Client: The target is an SSI family serine proteinase inhibitor from Kitasatospora: MTGPRLTAVATALGLLALAAPSAAAHPRPASTGNWLNVAIFTGQTALVGRDSATLHCPDDGTRPGHPHAEQACADLTAADGDVARITHQNGVCPMVYSAVTAKAYGVWNGQRVEYAKTFANDCVMRSETGAVFDFTADR

The starting binder is: MNYYEEKLKEKFEEGFEDPDEAFDLLNKYIEDLYEEMKNGEDISEEEIEKKSEYYEDKILDYFYNQ

Co-folded model of the target and the binder:
């Protein structure tokens, strides 16, 4: 009796089929596990890039880019991926203002991690973040 | 449109190999915007920072949802 209603239902089912093609568009899984892109910028803003690398933790020695990756991953693991919780060091830093801005973005134990802070100088940055933002050569 | 922004948008559709590739492209994009600003183009530091934050968030979303 009401054939037009059946036609409308079939059209709606066709639209639902189009909503599910995304699985075939992922040719391989993206990086999983614990990773953090870390970057240092000159000054108080994230404009003039100085150093950057992506940490993949635990470190297996196969990815160049971060000169202290093993220790950086250890520091992150001890802090459960939360850069702000890394144990501060008891070092003495010069009272020199040479600002650097540190940023980190990643996924840690299935959670998004975001960090950004401006430090008075490199020494203060390293004392508060361990090896995570340490791009000095010679381990 | 900026060349590296176009590349980022293409990669969001094609797929990134890993986070390293994604952040390398973003870094190049931000470097280009900074040079445009230094060369007198009509873009501010605030606009560059907003673009950076926008794409940082999109990169995180891309890999978080994989």
């Amino acid at each position: 009796m009401t054939g037009p209603r059946l036609t409308a239902v079939a059209t709606a089912l066709g639209l639902l089929a189009l909503a599910a093609p995304s699985a075939a568009a992922h040719p391989r899984p993206a990086s999983t596990g614990n990773w953090l892109n870390v970057a240092i910028f000159t000054g108080q803003t994230a404009l003039v890039g100085r150093d950057s690398a992506t940490l993949h933790c635990p470190d297996d020695g196969t990815r160049p880019g971060h000169p202290h990756a093993e220790q950086a991953c250890a520091d992150l693991t001890a802090a459960d991926g939360d850069v702000a919780r890394i144990t501060h060091q008891n070092g003495v830093c010069p009272m020199v203002y040479s600002a650097v801005t540190a940023k980190a973005y990643g996924v840690w134990n299935g959670q998004r991690v975001e960090y950004a802070k401006t430090f008075a100088n490199d020494c203060v940055m390293r004392s508060e973040t361990g090896a995570v933002f340490d791009f000095t050569a010679d381990r | 449109m900026n060349y590296y922004e176009e590349k980022l948008k293409e990669k969001f559709e094609e797929g990134f190999e890993d986070p390293d590739e994604a952040f390398d492209l973003l870094n190049k994009y931000i470097e280009d915007l900074y040079e445009e600003m230094k060369n007198g183009e009509d873009i501010s530091e605030e606009e560059i920072e907003k673009k950076s934050e926008y794409y940082e968030d999109k990169i995180l979303d891309y890999f978080y949802n994989q």

Consultant: All structures and binding effects here are computed predictions, not experimental findings.

Client: The first round puts threonine in place of binder Asp20 and tryptophan in place of binder Tyr34, both in helix 2. On the target, Asp20 touches Thr54, hydrogen-bonds to His56 and pairs with Arg63, while Tyr34 rests against Leu47 and Val48. Does this favour binding or disfavour it?

Consultant: It strongly disfavours predicted binding. Trp34 keeps the same partners, while Thr20 hydrogen-bonds only to target Thr54. Either the lost charge or the larger ring could be responsible.

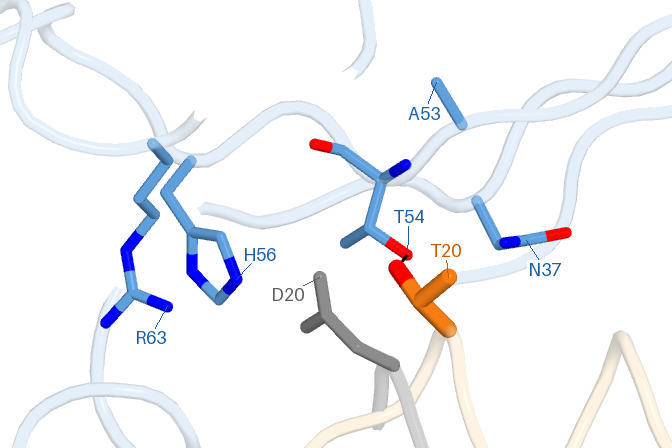
Threonine in place of Asp20 near target Thr54, His56 and Arg63, with the old side chain gray, the new orange and target residues blue. Throughout, dashed lines are the polar contacts of just the one model drawn; only those that persist from model to model count as bonds in the text.

Client: Next, tryptophan in place of Glu49, in helix 3 against target Thr45 and Leu47, and asparagine in place of Gln66, which has no steady contact. Weaker or stronger?

Consultant: Much weaker, by prediction. Trp49 meets target Ala46 instead, Asn66 grazes Thr32, and binder Phe23 loses target Tyr105. The bulky ring may fit that target loop poorly.

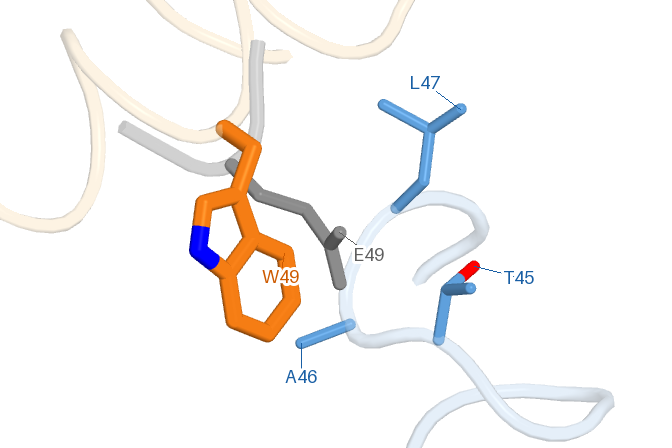
Tryptophan in place of Glu49, with target Thr45, Ala46 and Leu47.

Client: Take phenylalanine in place of Glu45, which touches target Leu47, and glutamate in place of Asp61, salt-bridged to target Arg112. Does this retain, exceed or fall short of the incumbent's binding?

Consultant: It is predicted to fall far short. Phe45 still meets Leu47, but Glu61 only brushes Arg112. That bridge may need the shorter acid.

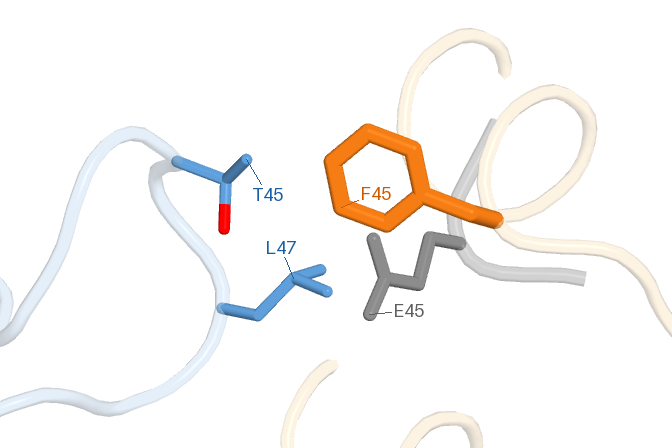
Phenylalanine in place of Glu45, with target Thr45 and Leu47.

Client: Now methionine in place of loop residue Asp18, paired with target Arg63, and isoleucine in place of Glu56, which pairs with target Lys103 and hydrogen-bonds to Tyr105. Is this worse than the incumbent?

Consultant: Yes, far worse in the predictions, with no reliable placement of the binder. Both edits make charged positions hydrophobic, but there are no dependable contacts to explain the result.

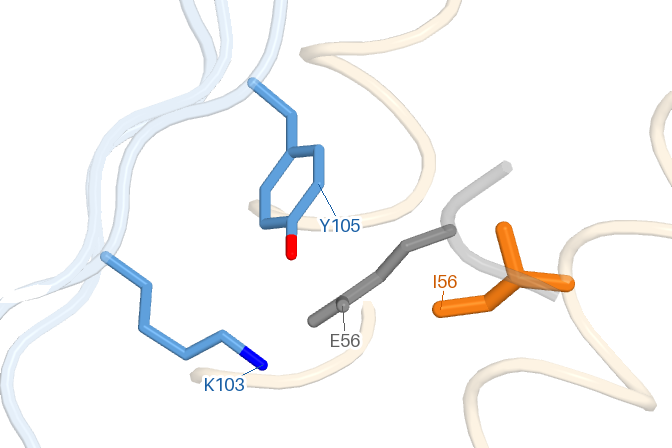
Isoleucine in place of Glu56, laid onto the earlier pose beside target Lys103 and Tyr105.

Client: What of isoleucine in place of Phe23, against target Trp35, Asn37 and Tyr105, and glutamine in place of Asp57, which pairs with target Arg112 but sits near the like-charged Glu114? Is binding favoured?

Consultant: Predicted binding seems about unchanged. Ile23 keeps those partners and adds Thr54, and Gln57 hydrogen-bonds to Glu114. These gains may offset losses that include the Arg112 bridge and binder Asn27's bond to target Ser52.

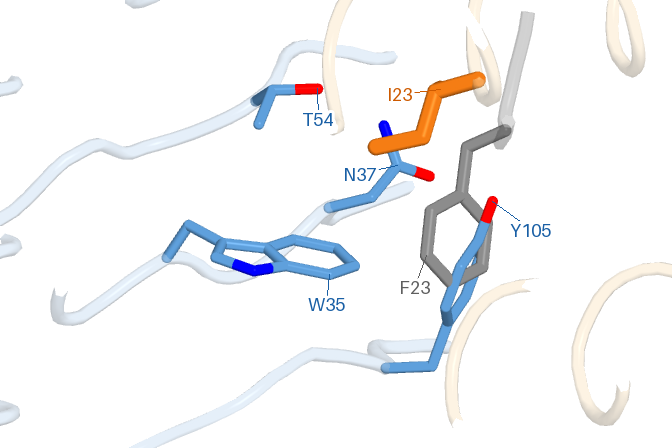
Isoleucine in place of Phe23, with target Trp35, Asn37, Thr54 and Tyr105.

Client: Then tyrosine in place of Ile30, which skims target Leu47, and alanine in place of Leu60, nestled among target Trp35, Tyr105, Gly106, Arg112 and Glu114. Weaker or stronger?

Consultant: Much weaker, as modelled. Tyr30 reaches target Phe41, but Ala60 makes only glancing contacts. A methyl group probably leaves this site underfilled.

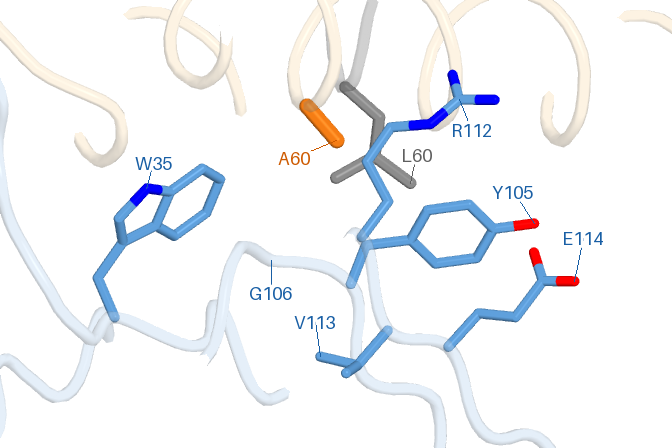
Alanine in place of Leu60, with target Trp35, Tyr105, Gly106 and Arg112.

Client: Consider arginine in place of Glu45, beside target Leu47, and tyrosine in place of Leu60, at that same site. Does this retain the incumbent's binding?

Consultant: The prediction falls far short and offers no trustworthy pose. Tyrosine may be too large there, though the charge reversal could also matter.

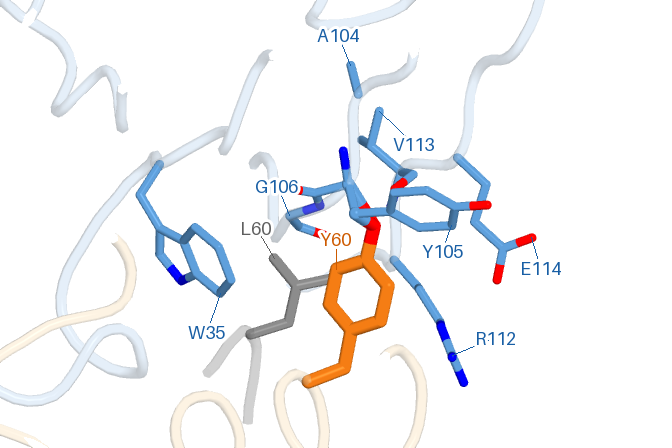
Tyrosine in place of Leu60, with target Trp35, Tyr105, Arg112 and Glu114.

Client: Again tyrosine in place of Leu60, now with aspartate in place of Glu17, a loop residue without steady contacts. Is this worse?

Consultant: Yes, predicted binding is far worse. Tyr60 meets target Tyr105, Val107 and Arg112, but the binder shifts, trading some hydrogen bonds for others. Asp17 stays unengaged, so the ring's bulk is the likelier cause.

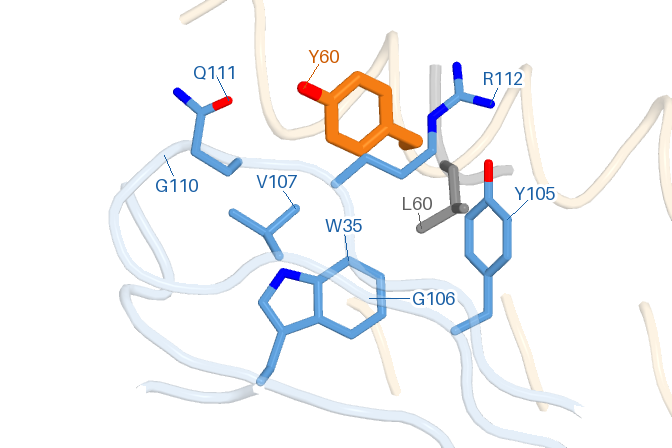
Tyrosine in place of Leu60, with target Tyr105, Val107 and Arg112.

Client: Do tryptophan in place of Glu56, the partner of target Lys103 and Tyr105, and isoleucine in place of Leu60, one helical turn along, favour binding?

Consultant: They are predicted to disfavour it heavily. The binder shifts, with Trp56 touching only target Tyr105, and Ile60 only Tyr105 and Arg112. Both lean on one tyrosine, so crowding is possible.

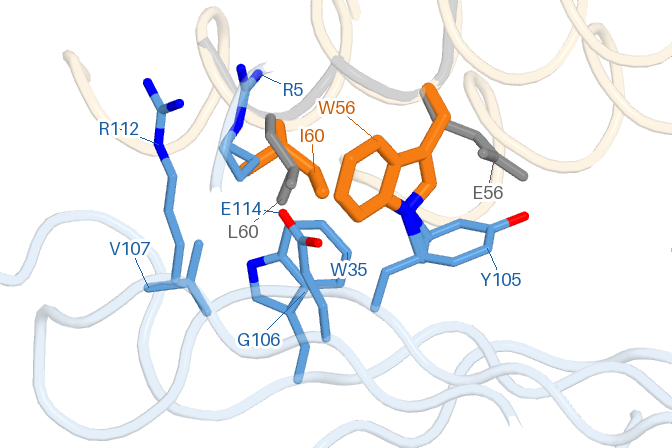
Isoleucine in place of Leu60 and tryptophan in place of Glu56 near target Tyr105 and Arg112, with the old binder laid onto the new pose.

Client: Weaker or stronger with arginine in place of the unengaged Glu17 and tryptophan in place of Asp61, the partner of target Arg112?

Consultant: Much weaker, the predictions say. Arg17 finds no steady partner and Trp61 hardly reaches Arg112, which again suggests that salt bridge matters.

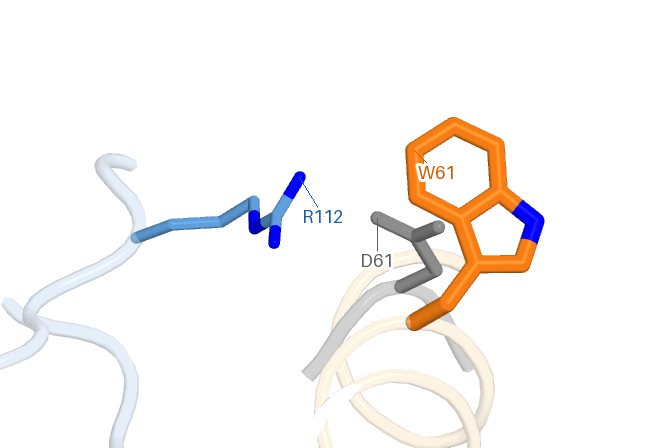
Tryptophan in place of Asp61, with target Arg112.

Client: Next, phenylalanine in place of Asp20, by target Thr54, His56 and Arg63, and arginine in place of Asp61, by target Arg112. Does this match, exceed or fall short of the incumbent?

Consultant: Computed binding falls far short, and the pose is uncertain. Both acids facing target arginines are gone, and Arg61 might repel Arg112.

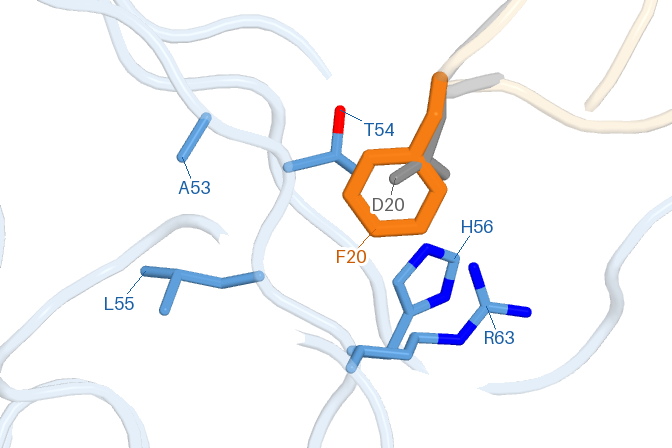
Phenylalanine in place of Asp20, laid onto the earlier pose beside target Thr54, His56 and Arg63.

Client: Is it worse with tryptophan in place of that same Asp20 and threonine in place of Phe23, which lies against target Trp35, Asn37 and Tyr105?

Consultant: Yes, it is predicted to be worse, though less severely. Thr23 keeps those partners and hydrogen-bonds to target Thr54, while Trp20 touches only Thr54. Losing an acid or hydrophobic surface may be the cost.

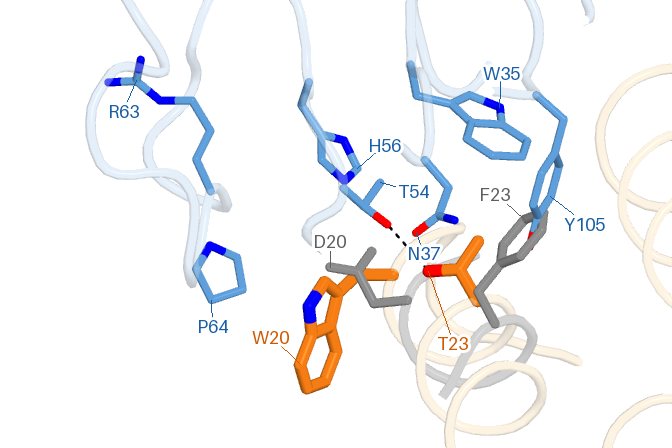
Threonine in place of Phe23 and tryptophan in place of Asp20, with target Trp35, Asn37, Thr54 and Tyr105.

Client: Now glutamate in place of Asp20, by target Thr54, His56 and Arg63, and arginine in place of Glu56, by target Lys103 and Tyr105. Does this favour binding or disfavour it?

Consultant: It favours predicted binding, and this becomes the incumbent. Glu20 keeps only Thr54, and Arg56 lies against Tyr105, near the like-charged Lys103. Binder Asp18 and Asp57 lose their bridges too. However, binder Glu53 now bonds to target Lys103 and Tyr105, and binder Glu49 to the backbone of target Ala46. These indirect gains may explain it, but neither edit can be credited alone.

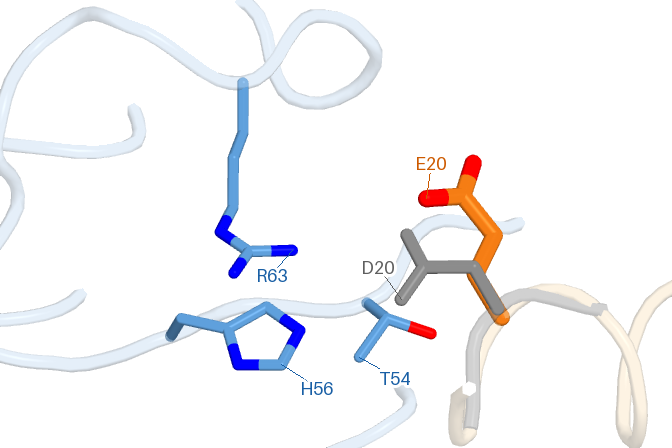
Glutamate in place of Asp20, with target Thr54, His56 and Arg63.

Client: On that design, take glycine in place of Glu17, still unengaged, and alanine in place of Gln66, which now touches target Pro29. Weaker or stronger?

Consultant: Neither, by prediction, so the incumbent stays. Gly17 grazes target Pro29, and Ala66 skims Arg28 through Ser31. Both positions look peripheral.

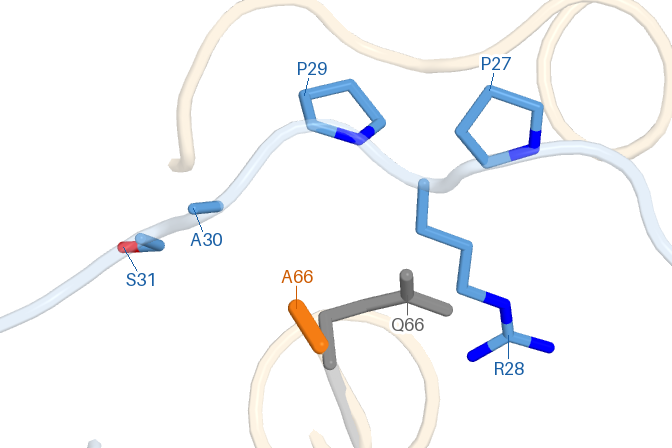
Alanine in place of Gln66, with target Arg28, Pro29, Ala30 and Ser31.

Client: Is binding retained with arginine in place of Glu49, which touches target Thr45 and bonds to Ala46, and histidine in place of Gln66, by target Pro29?

Consultant: It is expected to fall far short. Arg49 only brushes Thr45 and Leu47, His66 has no steady contact, and binder Glu53 loses its bond to target Tyr105. Arginine probably cannot replace glutamate's hydrogen bond to the backbone.

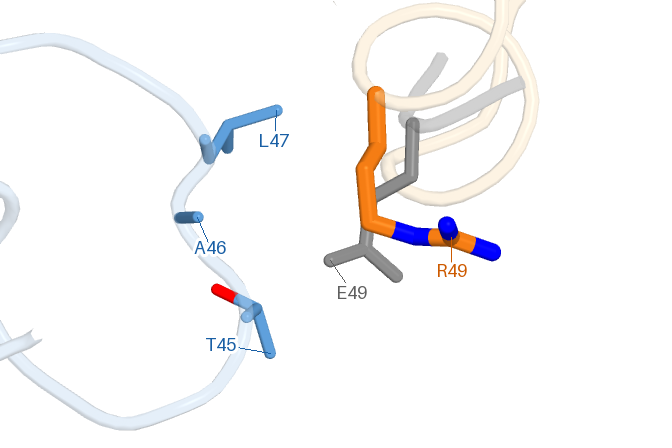
Arginine in place of Glu49, with target Thr45, Ala46 and Leu47.

Client: Is it worse with leucine in place of Phe23, against target Trp35, Asn37 and Tyr105, and threonine in place of Glu53, bonded to target Lys103 and Tyr105?

Consultant: Yes, far worse as computed, with no dependable pose. Since isoleucine seemed tolerated at position 23, losing Glu53's charge and reach is the likelier cause, though unproven.

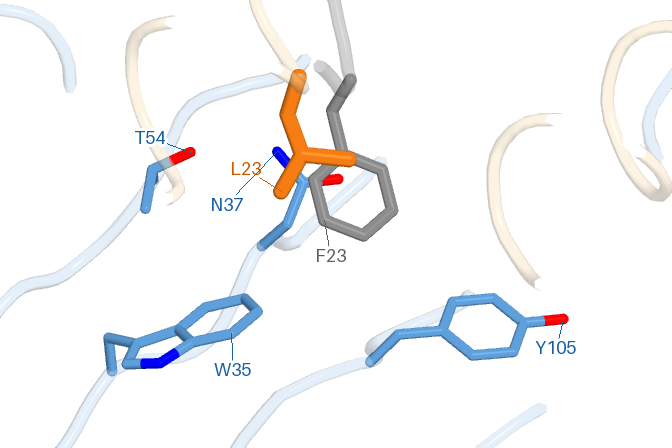
Leucine in place of Phe23, with target Trp35, Asn37, Thr54 and Tyr105.

Client: Do leucine in place of Pro19, against target Trp35 and His56, and leucine in place of Phe63, also against Trp35, favour binding?

Consultant: They strongly disfavour predicted binding, and the placement is unsettled. Both rings may be needed around Trp35, or proline may help start helix 2.

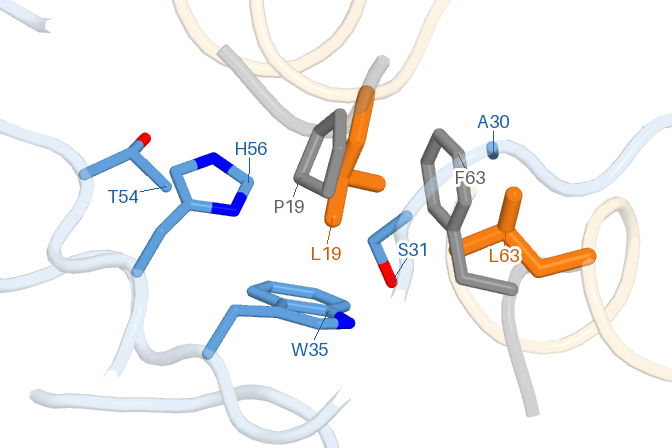
Leucine in place of both Pro19 and Phe63, with target Trp35 and His56.

Client: Take tryptophan in place of Asp57, near the like-charged target Glu114, and valine in place of Leu60, against target Gly106, Arg112 and Glu114. Weaker or stronger?

Consultant: Stronger, by prediction, so both edits are kept. Trp57 lies across target Tyr105, Arg112 and Glu114, while Val60 meets Tyr105, Gly106 and Arg112. Binder Glu53 also settles against Tyr105, though near Glu114's negative charge. Plausibly the ring replaces repulsion with broad contact and valine leaves it room, but neither edit appears alone.

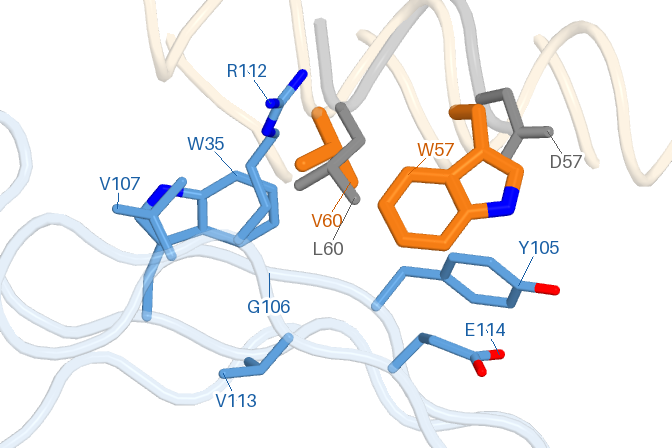
Valine in place of Leu60 and tryptophan in place of Asp57, with target Tyr105, Gly106, Arg112 and Glu114.

Client: Which design is best overall?

Consultant: That one, carrying Glu20, Arg56, Trp57 and Val60. Its modelled interface is confident, and its predicted binding is far better than at the start: MNYYEEKLKEKFEEGFEDPEEAFDLLNKYIEDLYEEMKNGEDISEEEIEKKSEYYRWKIVDYFYNQ

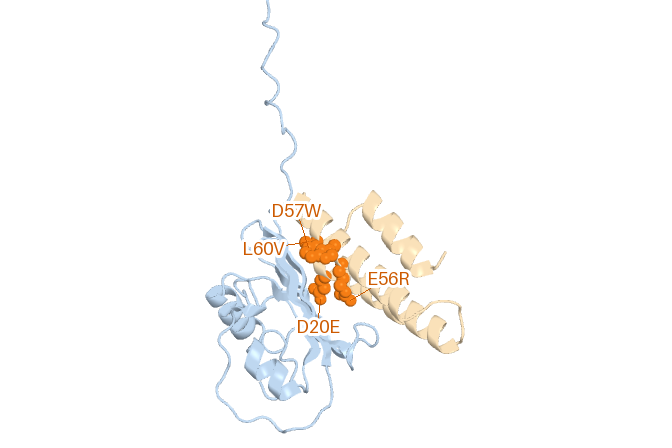
The final complex, with the target pale blue, the binder pale orange and side chains that differ from the start as orange spheres.

Client: What does this target want from a binder?

Consultant: The predictions favour hydrophobic cover over its strands: binder Pro19, Phe23 and Phe63 around target Trp35, and Trp57 with a compact Val60 across target Tyr105 and Arg112. Binder Arg56 adds contact with Tyr105, and Tyr64 with Arg112. The target's Leu47 loop is held by binder Tyr34, Glu45, Ile48 and Glu49.

They also favour precisely placed polar groups: binder Glu53 for target Lys103 and Tyr105, the short Asp61 for Arg112, Glu49 for the Ala46 backbone, Asn27 for Ser52, and an acid at position 20 beside Thr54.

They argue against alanine or tyrosine at binder position 60, aromatics at 20, large hydrophobics at 56, and replacing Glu49 or Asp61. Because the edits come in pairs, these single-position preferences remain inferences.